# Reshaping an antibody against a Methanocella MJ1316 domain

The starting design was an antibody Fv modelled against the MJ1316 RNA cyclic group end recognition domain-containing protein from Methanocella.

Target sequence: MVTPRDVLNRLKWKEGESIGEATVFYVHRGAPGDSKAISGADIVDLGGFCFELNTGTCIPYHRVYKITYRGRTVFERYKKRADERGI

Starting design: VH: QVQLQQSGPRLVRPSQTLSLTCAISGDSVSNTRALWSWIRQSPSRGLEWLGRTNYNSKWNNDYAVSVKSRITVNPDTSRNQFTLQLNSVTPEDTALYYCARRPLGGDRSIIWGQGTLVTVSS VL: QSALTQPASVSGSPGQSITISCTGTSSDIDFIEMLSWYQQHPDKAPKVLLYELSKRPSGVSSRFSGSKSGNTASLTISGLQAEDQADYHCSSSSIDFPFVFGGGTKLTVL

Folding the sequences together gives this model.
């Protein structure tokens, strides 16, 4: 199964690819549509659990529901709202 | 190898501006993989992050909501330092003030200045 | 209210194991995986003990370990020693907050 982490690492490390040309869409409670998008250029570190932005914020990979790259979708899955986790 | 040296007055009168300086050696204030922060500590509030500056294509700032209306953190590339200015201080601002370098990525190892105890009193 | 809650104090005797808790108040508990622990001796700046919940920087004793259960992170100190008497702080970055500390826990070694 291909994960957001696998996709982002491929874009960062594979020759001919550029993580800076990616857009990462993630669930963010309270934002319009409970979603935010960031440029791959803002990512400074790809950790095991989350990726770190140039602001010091870490976004967990499980929040990512879509990644586009050079105008194409390269990762997509069902967008799950934070309140659907079932307490 | 990275070291932070703080300077500034230890006594400030109410209603004045608290100003502290943090000089950096072994790194650049414009290093794109570092956040330059001020953190204070008091018995009543514990450790309290106040704000930061960092460089990424431009200078960026972020400030804690509790002080956002009174705080400024400024870089100085020519002197390789950054400053804290906290306006309109009250005795509630009495605290031990630290500057800090937080690396982006890696082990989150914060490098701290030596600390400056600032007393706000008449 | 703090986003990270710690007990104000804990105590233990030399040789025992003790645990200090840090509980998130947000439904975004997954950033507990990015939680750090700091040790602070009197009159000194805090020093990192653990990052990313359970990873130890070089030079930190293996007596310090980290774990989680649900929305609570735990710092465990095994084989308690007199020099472990200090304040312990947890911290994390939330999606909603760039950097927060817990209220701190004073560990007394009896």
């Amino acid at each position: 199964m291909v994960t957001p982490r696998d996709v982002l690492n491929r874009l960062k490390w594979k020759e001919g690819e550029s993580i800076g040309e990616a857009t990462v869409f993630y669930v963010h409670r309270g934002a319009p549509g409970d979603s935010k998008a960031i440029s791959g250029a803002d990512i400074v570190d790809l950790g095991g659990f989350c990726f770190e932005l140039n602001t010091g914020t870490c976004i967990p990979y499980h929040r990512v529901y879509k990644i586009t790259y050079r105008g194409r979708t390269v990762f997509e899955r069902y967008k799950k709202r934070a309140d659907e986790r079932g307490i | 190898q990275v070291q932070l040296q703080q300077s500034g007055p230890r006594l400030v009168r109410p209603s004045q501006t608290l100003s502290l300086t943090c000089a950096i050696s072994g790194d650049s204030v414009s290093n794109t993989r570092a956040l330059w922060s001020w953190i204070r500590q008091s018995p009543s509030r514990g450790l309290e992050w106040l704000g930061r500056t960092n460089y990424n294509s431009k200078w960026n700032n972020d400030y804690a909501v509790s002080v956002k209306s009174r705080i400024t953190v400024n870089p100085d590339t020519s002197r390789n330092q950054f400053t804290l200015q906290l306006n309109s201080v009250t005795p509630e601002d009495t605290a031990l003030y630290y500057c800090a370098r937080r690396p982006l990525g890696g082990d989150r190892s914060i490098i701290w200045g030596q600390g400056t105890l600032v007393t706000v009193s008449s | 209210q703090s986003a990270l809650t710690q007990p104000a104090s804990v105590s233990g005797s030399p040789g025992q194991s003790i645990t200090i808790s840090c509980t998130g108040t947000s439904s975004d508990i997954d950033f507990i995986e990015m939680l750090s622990w700091y040790q602070q001796h009197p009159d000194k700046a805090p020093k990192v003990l653990l990052y990313e919940l359970s990873k130890r920087p070089s030079g930190v004793s293996s007596r310090f370990s980290g774990s989680k259960s649900g929305n609570t992170a735990s710092l465990t100190i095994s084989g308690l020693q007199a020099e472990d008497q200090a304040d312990y702080h947890c911290s994390s970055s939330s999606i909603d907050f760039p950097f927060v500390f817990g209220g701190g826990t004073k560990l007394t070694v009896l």

HC and LC mark the antibody's heavy and light chains, each numbered sequentially. The heavy chain sat over target V44 and E52 to G56, where HC R102 and R108 paired with E52, and HC R52 and N54 hydrogen-bonded to the backbone. The light chain covered a more hydrophobic patch around target F49, C50 and C58, with LC D30 and D28 reaching target H62 and R63.

All structures and shifts in binding described here were computed, and none was checked by experiment. Each mutant was compared with its parent, the best design at that point.

## 1. LC D28->Y/D30->L

Compared with the parent, LC D28->Y/D30->L was predicted to reduce affinity. LC D28 had formed a salt bridge with target R63, while LC D30 touched target F49 and hydrogen-bonded to H62. Removing both acids probably suited this basic edge poorly, though the mutant could not be placed reliably.

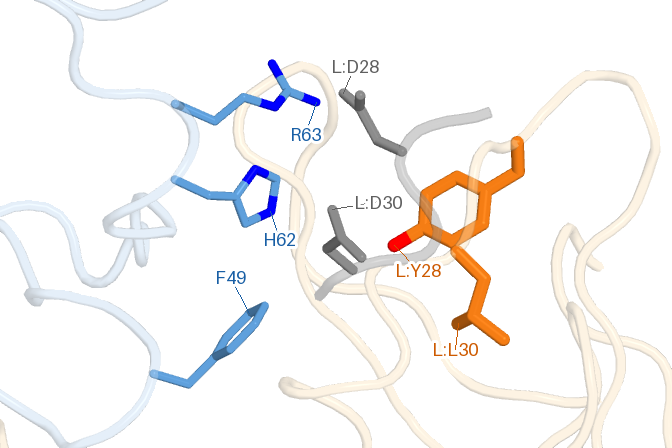
LC D28->Y/D30->L overlaid on the parent's pose near target F49, H62 and R63, with old side chains gray, new ones orange and target residues blue. Each close-up shows one of several predicted models, with close polar atoms joined by dashes; the text goes by what most predictions agree on, which may be fewer bonds.

## 2. HC N54->G/R102->Y

With the parent as the baseline, HC N54->G/R102->Y sharply lowered predicted affinity. Both original residues had hydrogen-bonded to the target backbone, and the arginine had also paired with target E52. No dependable pose emerged, and neither change could be blamed alone.

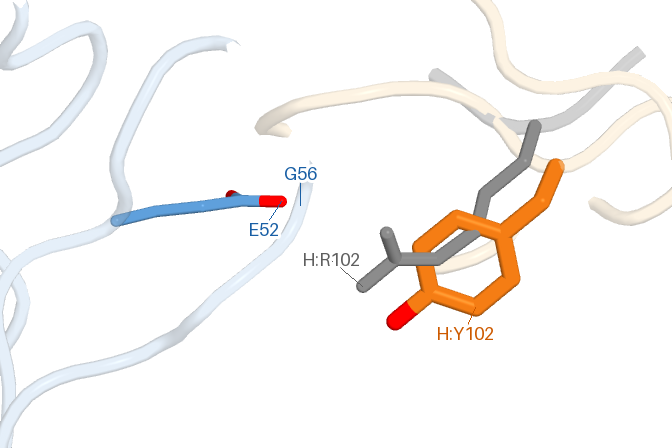
HC R102->Y beside target E52 and G56.

## 3. HC N56->S

In silico, HC N56->S raised affinity and was carried forward. Asparagine had simply rested against target N54, whereas serine kept that contact and added a hydrogen bond. Its shorter side chain may have fitted more easily beside the target's amide.

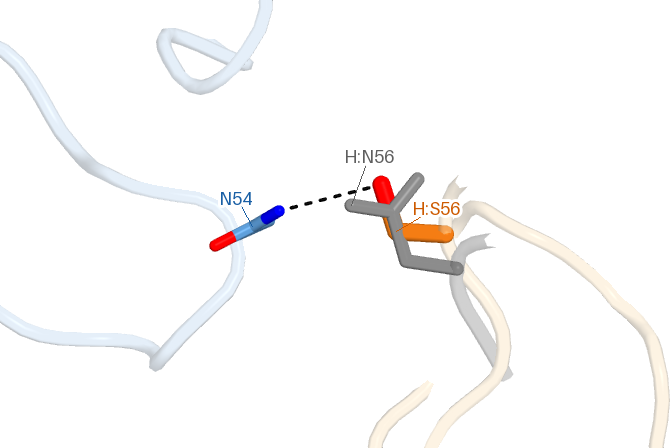
HC N56->S beside target N54.

## 4. LC I29->D/F31->L

LC I29->D/F31->L was predicted to enhance affinity, and both changes were kept. Neither position held a steady target contact before or after. Elsewhere, HC L35 met target G56, LC D28 lost its salt bridge to target R63, and LC E52 approached the similarly charged target D45. These shifts did not explain the gain.

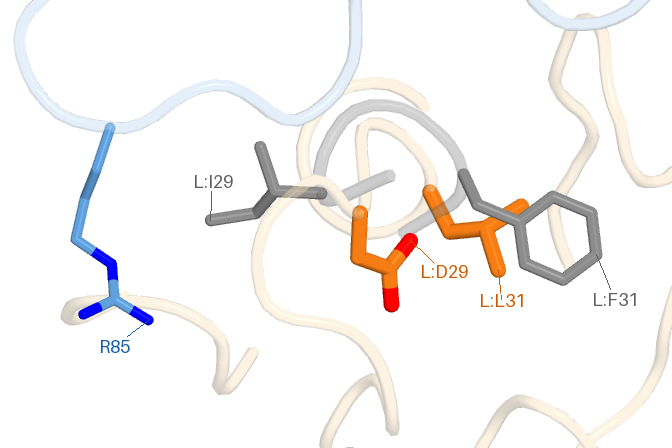
LC I29->D/F31->L with target R85.

## 5. HC S56->N

Against the new parent, the reversion HC S56->N lowered computed affinity. This time asparagine hydrogen-bonded to target N54 just as serine did, so that bond alone could not account for serine's advantage. HC L35 slid from target G56 to T55, suggesting a subtler difference in fit.

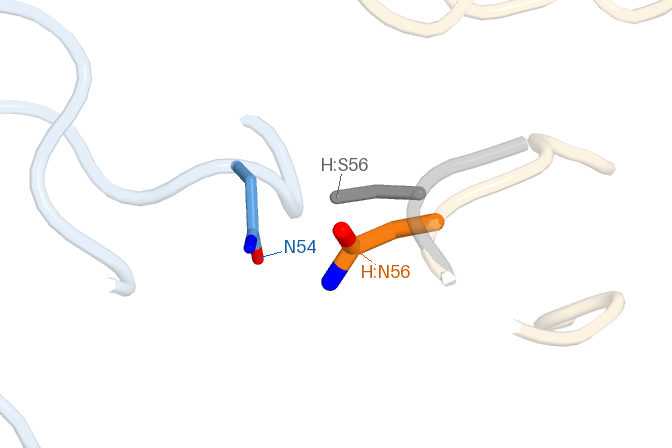
HC S56->N beside target N54.

## 6. HC R102->K/LC D96->Y

In silico, HC R102->K/LC D96->Y left affinity about level, and the parent stayed. Lysine only grazed target E52, losing arginine's salt bridge. Tyrosine traded aspartate's salt bridge with target R29 for a bond to its backbone and packing against H28 and R29. LC E33 also paired with target R85, so gains may have offset losses.

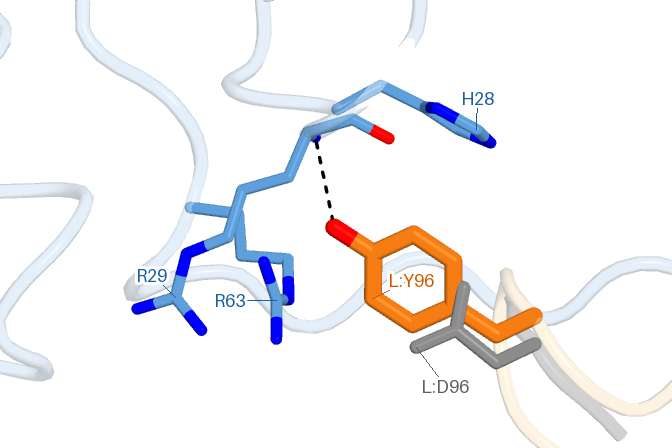
LC D96->Y with target H28, R29 and R63.

## 7. HC N60->S

Relative to the parent, HC N60->S was predicted to reduce affinity. Asparagine had only brushed target T55, and serine made no lasting contact. HC L35 moved from target G56 to T55 amid other rearrangements, but the cause of the loss remained unclear.

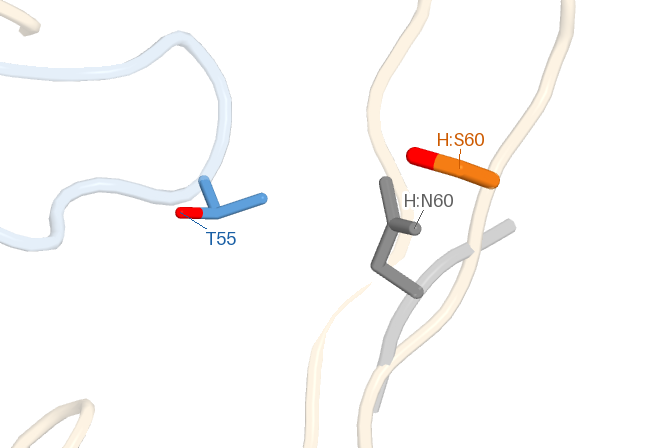
HC N60->S near target T55.

## 8. LC M34->Y

LC M34->Y took modelled affinity below the parent's. Methionine had lain against target F49 and C50, while tyrosine met C50 and C58 in a shifted pose. HC R52 lost its bond to target T55, and HC R102 its salt bridge to target E52. The rigid ring probably fitted less well than flexible methionine, unsettling the heavy chain too.

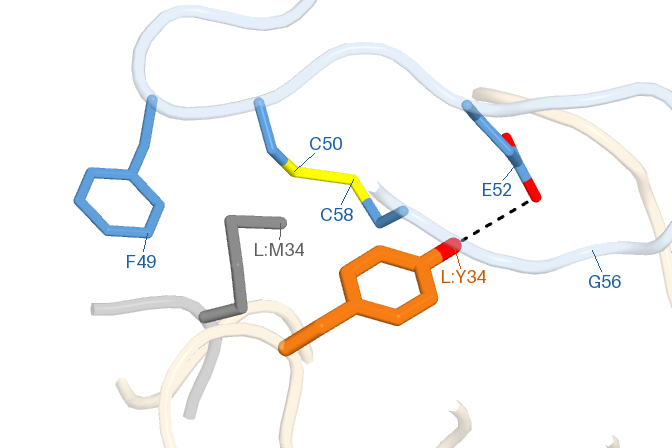
LC M34->Y with target F49, C50, E52, G56 and C58.

## 9. LC E33->L

In silico, LC E33->L raised affinity, giving a new parent. Glutamate had touched target F49, but leucine reached C50 and P60 as well. LC L53 also settled against target F49 as LC D30 and M34 left it. This hydrophobic patch likely suited a nonpolar side chain better than a carboxylate, which is costly to remove from water.

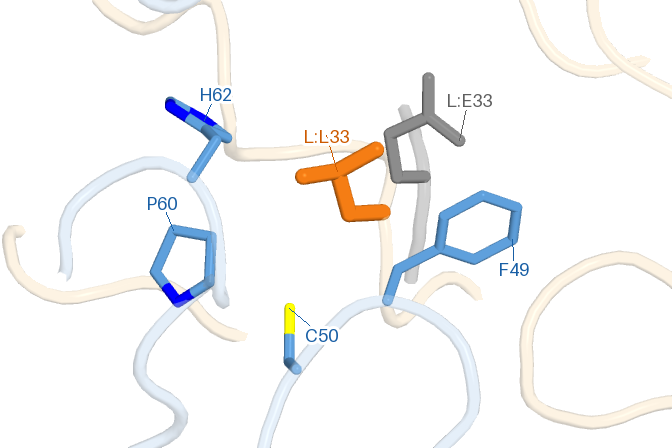
LC E33->L with target F49, C50, P60 and H62.

## 10. LC D29->V/L33->E

Compared with that parent, LC D29->V/L33->E was expected to reduce affinity. By now LC D29 formed a salt bridge with target R85, and valine kept only the packing. Glutamate at LC 33 gave up target C50 and P60. Either loss could have contributed.

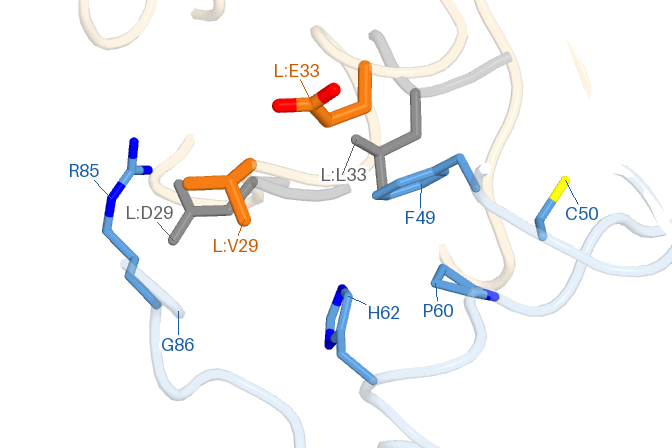
LC D29->V/L33->E with target F49, C50, P60 and R85.

## 11. LC D29->V

On its own, LC D29->V lowered predicted affinity far below the parent's. Valine held no stable target contact, losing both the packing and the salt bridge with target R85, which suggested that the negative charge mattered. The contacts did not clearly explain why this mutant fared worse than the preceding double change.

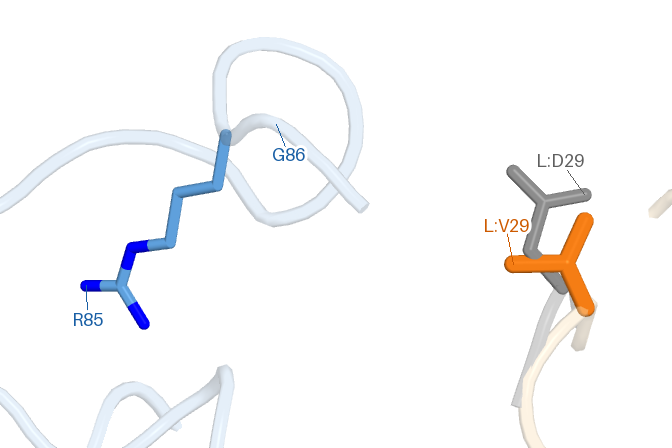
LC D29->V near target R85 and G86.

## 12. HC G105->N

In silico, HC G105->N lowered affinity. Glycine's backbone had hydrogen-bonded to target E52, whereas asparagine leaned on target D45 instead. LC E52 also lost a bond to the backbone of target G48. Having no side chain may have let the loop approach closely enough for its backbone to bond.

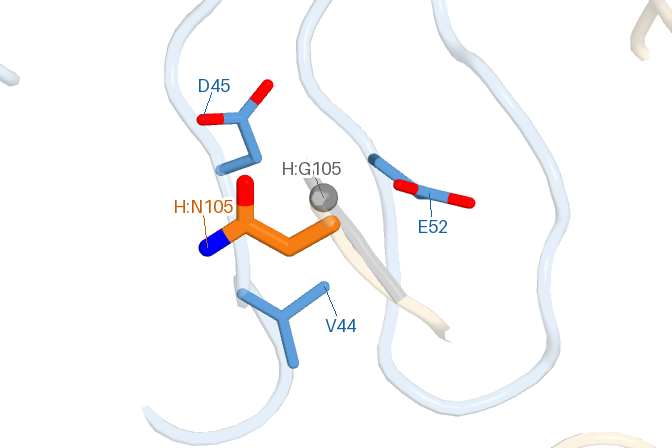
HC G105->N with target V44, D45 and E52.

## 13. HC N54->Y

HC N54->Y was predicted to weaken binding relative to the parent. Tyrosine lay against target T55 in place of asparagine's bond to the backbone of target N54, and HC L35, R52 and S56 each lost packing. The ring was probably a poor substitute for a compact amide at this polar turn.

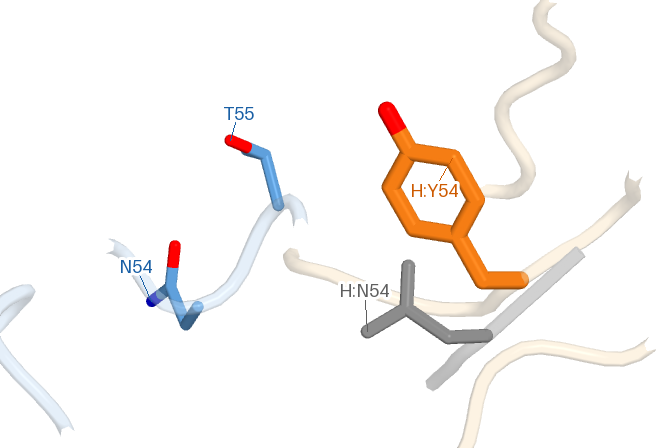
HC N54->Y beside target N54 and T55.

## 14. HC R52->M

With the parent as the baseline, HC R52->M greatly lowered computed affinity. Arginine had bonded to the backbone of target T55 and rested on G56, while methionine scarcely reached T55. The salt bridge between HC R102 and target E52 also disappeared. Methionine cannot donate arginine's hydrogen bonds, which may have anchored this region.

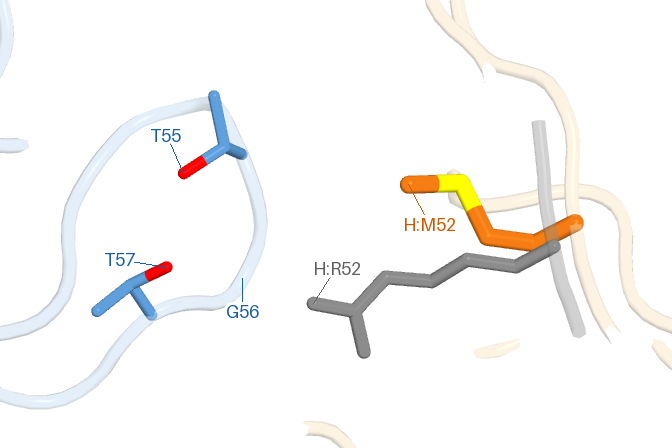
HC R52->M with target T55, G56 and T57.

## 15. LC S26->T/I95->P

In silico, LC S26->T/I95->P left affinity essentially unaltered and was not kept. Threonine lost serine's faint contact with target R85. Proline retained isoleucine's packing against target I59, P60 and R63, but not Y26 or H28. A restored salt bridge between LC D28 and target R63 may have compensated.

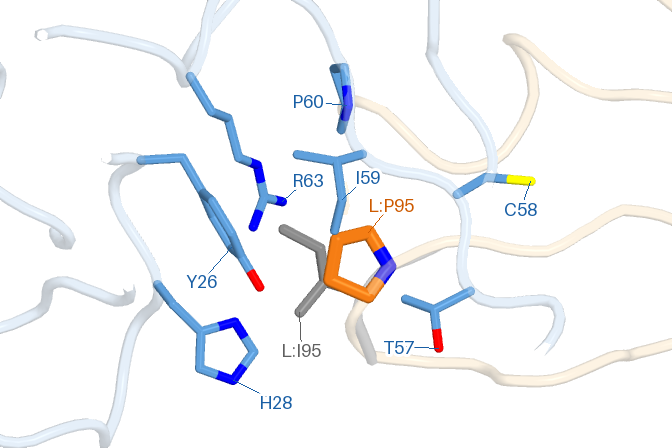
LC I95->P with target Y26, H28, I59, P60 and R63.

## 16. HC L35->Y

Compared with the parent, HC L35->Y was predicted to reduce affinity severely. Leucine had nestled against target G56, where there may have been little room for an aromatic ring. That remained an inference, because the mutant yielded no trustworthy pose.

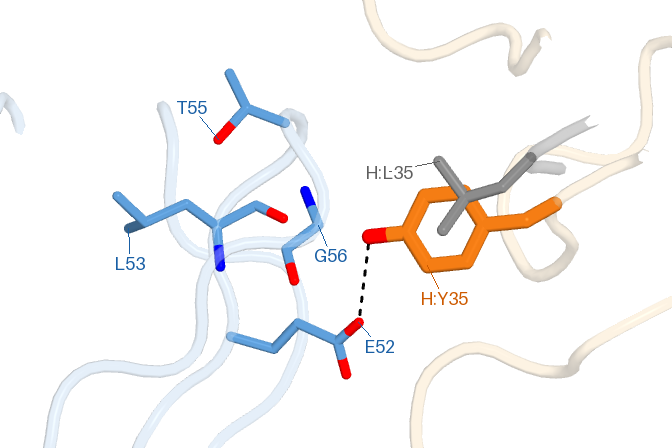
HC L35->Y with target E52, L53, T55 and G56.

## What this target wants from a binder

The best design combined HC N56->S with LC I29->D/F31->L/E33->L. It was predicted to bind far better than the start, with moderate confidence in its modelled interface.

Final design: VH: QVQLQQSGPRLVRPSQTLSLTCAISGDSVSNTRALWSWIRQSPSRGLEWLGRTNYSSKWNNDYAVSVKSRITVNPDTSRNQFTLQLNSVTPEDTALYYCARRPLGGDRSIIWGQGTLVTVSS VL: QSALTQPASVSGSPGQSITISCTGTSSDDDLILMLSWYQQHPDKAPKVLLYELSKRPSGVSSRFSGSKSGNTASLTISGLQAEDQADYHCSSSSIDFPFVFGGGTKLTVL

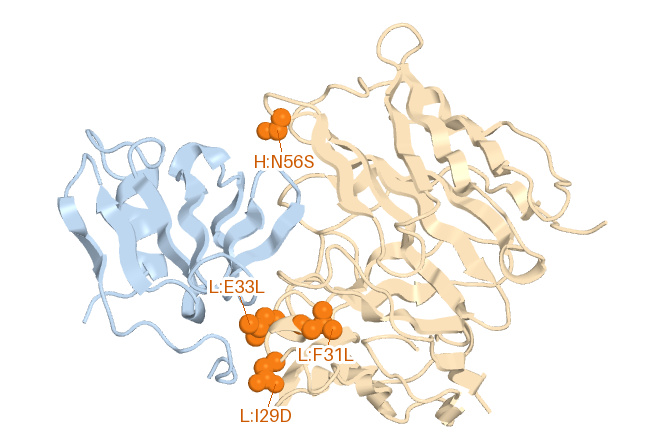
The final complex, with the target pale blue, the antibody pale orange and side chains that differ from the start as orange spheres.

Along target E52 to G56, the predictions favored a close fit with backbone hydrogen bonds, supplied by arginine at HC 52, asparagine at HC 54 and glycine at HC 105. They also preferred leucine at HC 35, serine at HC 56 and, for unclear reasons, asparagine at HC 60. HC R102 paired with target E52, although its contribution was never isolated.

Over target F49, C50, C58 and P60, they favored nonpolar, nonaromatic side chains: leucine at LC 33 and methionine at LC 34. LC I95 extended the packing, with proline tolerated in a double change. At the basic rim, they favored aspartate at LC 29 facing target R85 and, less certainly, an acid at LC 28 or 30 near target H62 and R63.

The predictions argued against tyrosine at HC 35, HC 54 or LC 34, against restoring the acid at LC 33, and against trading the charge of HC R52 or LC D29 for a hydrophobic side chain.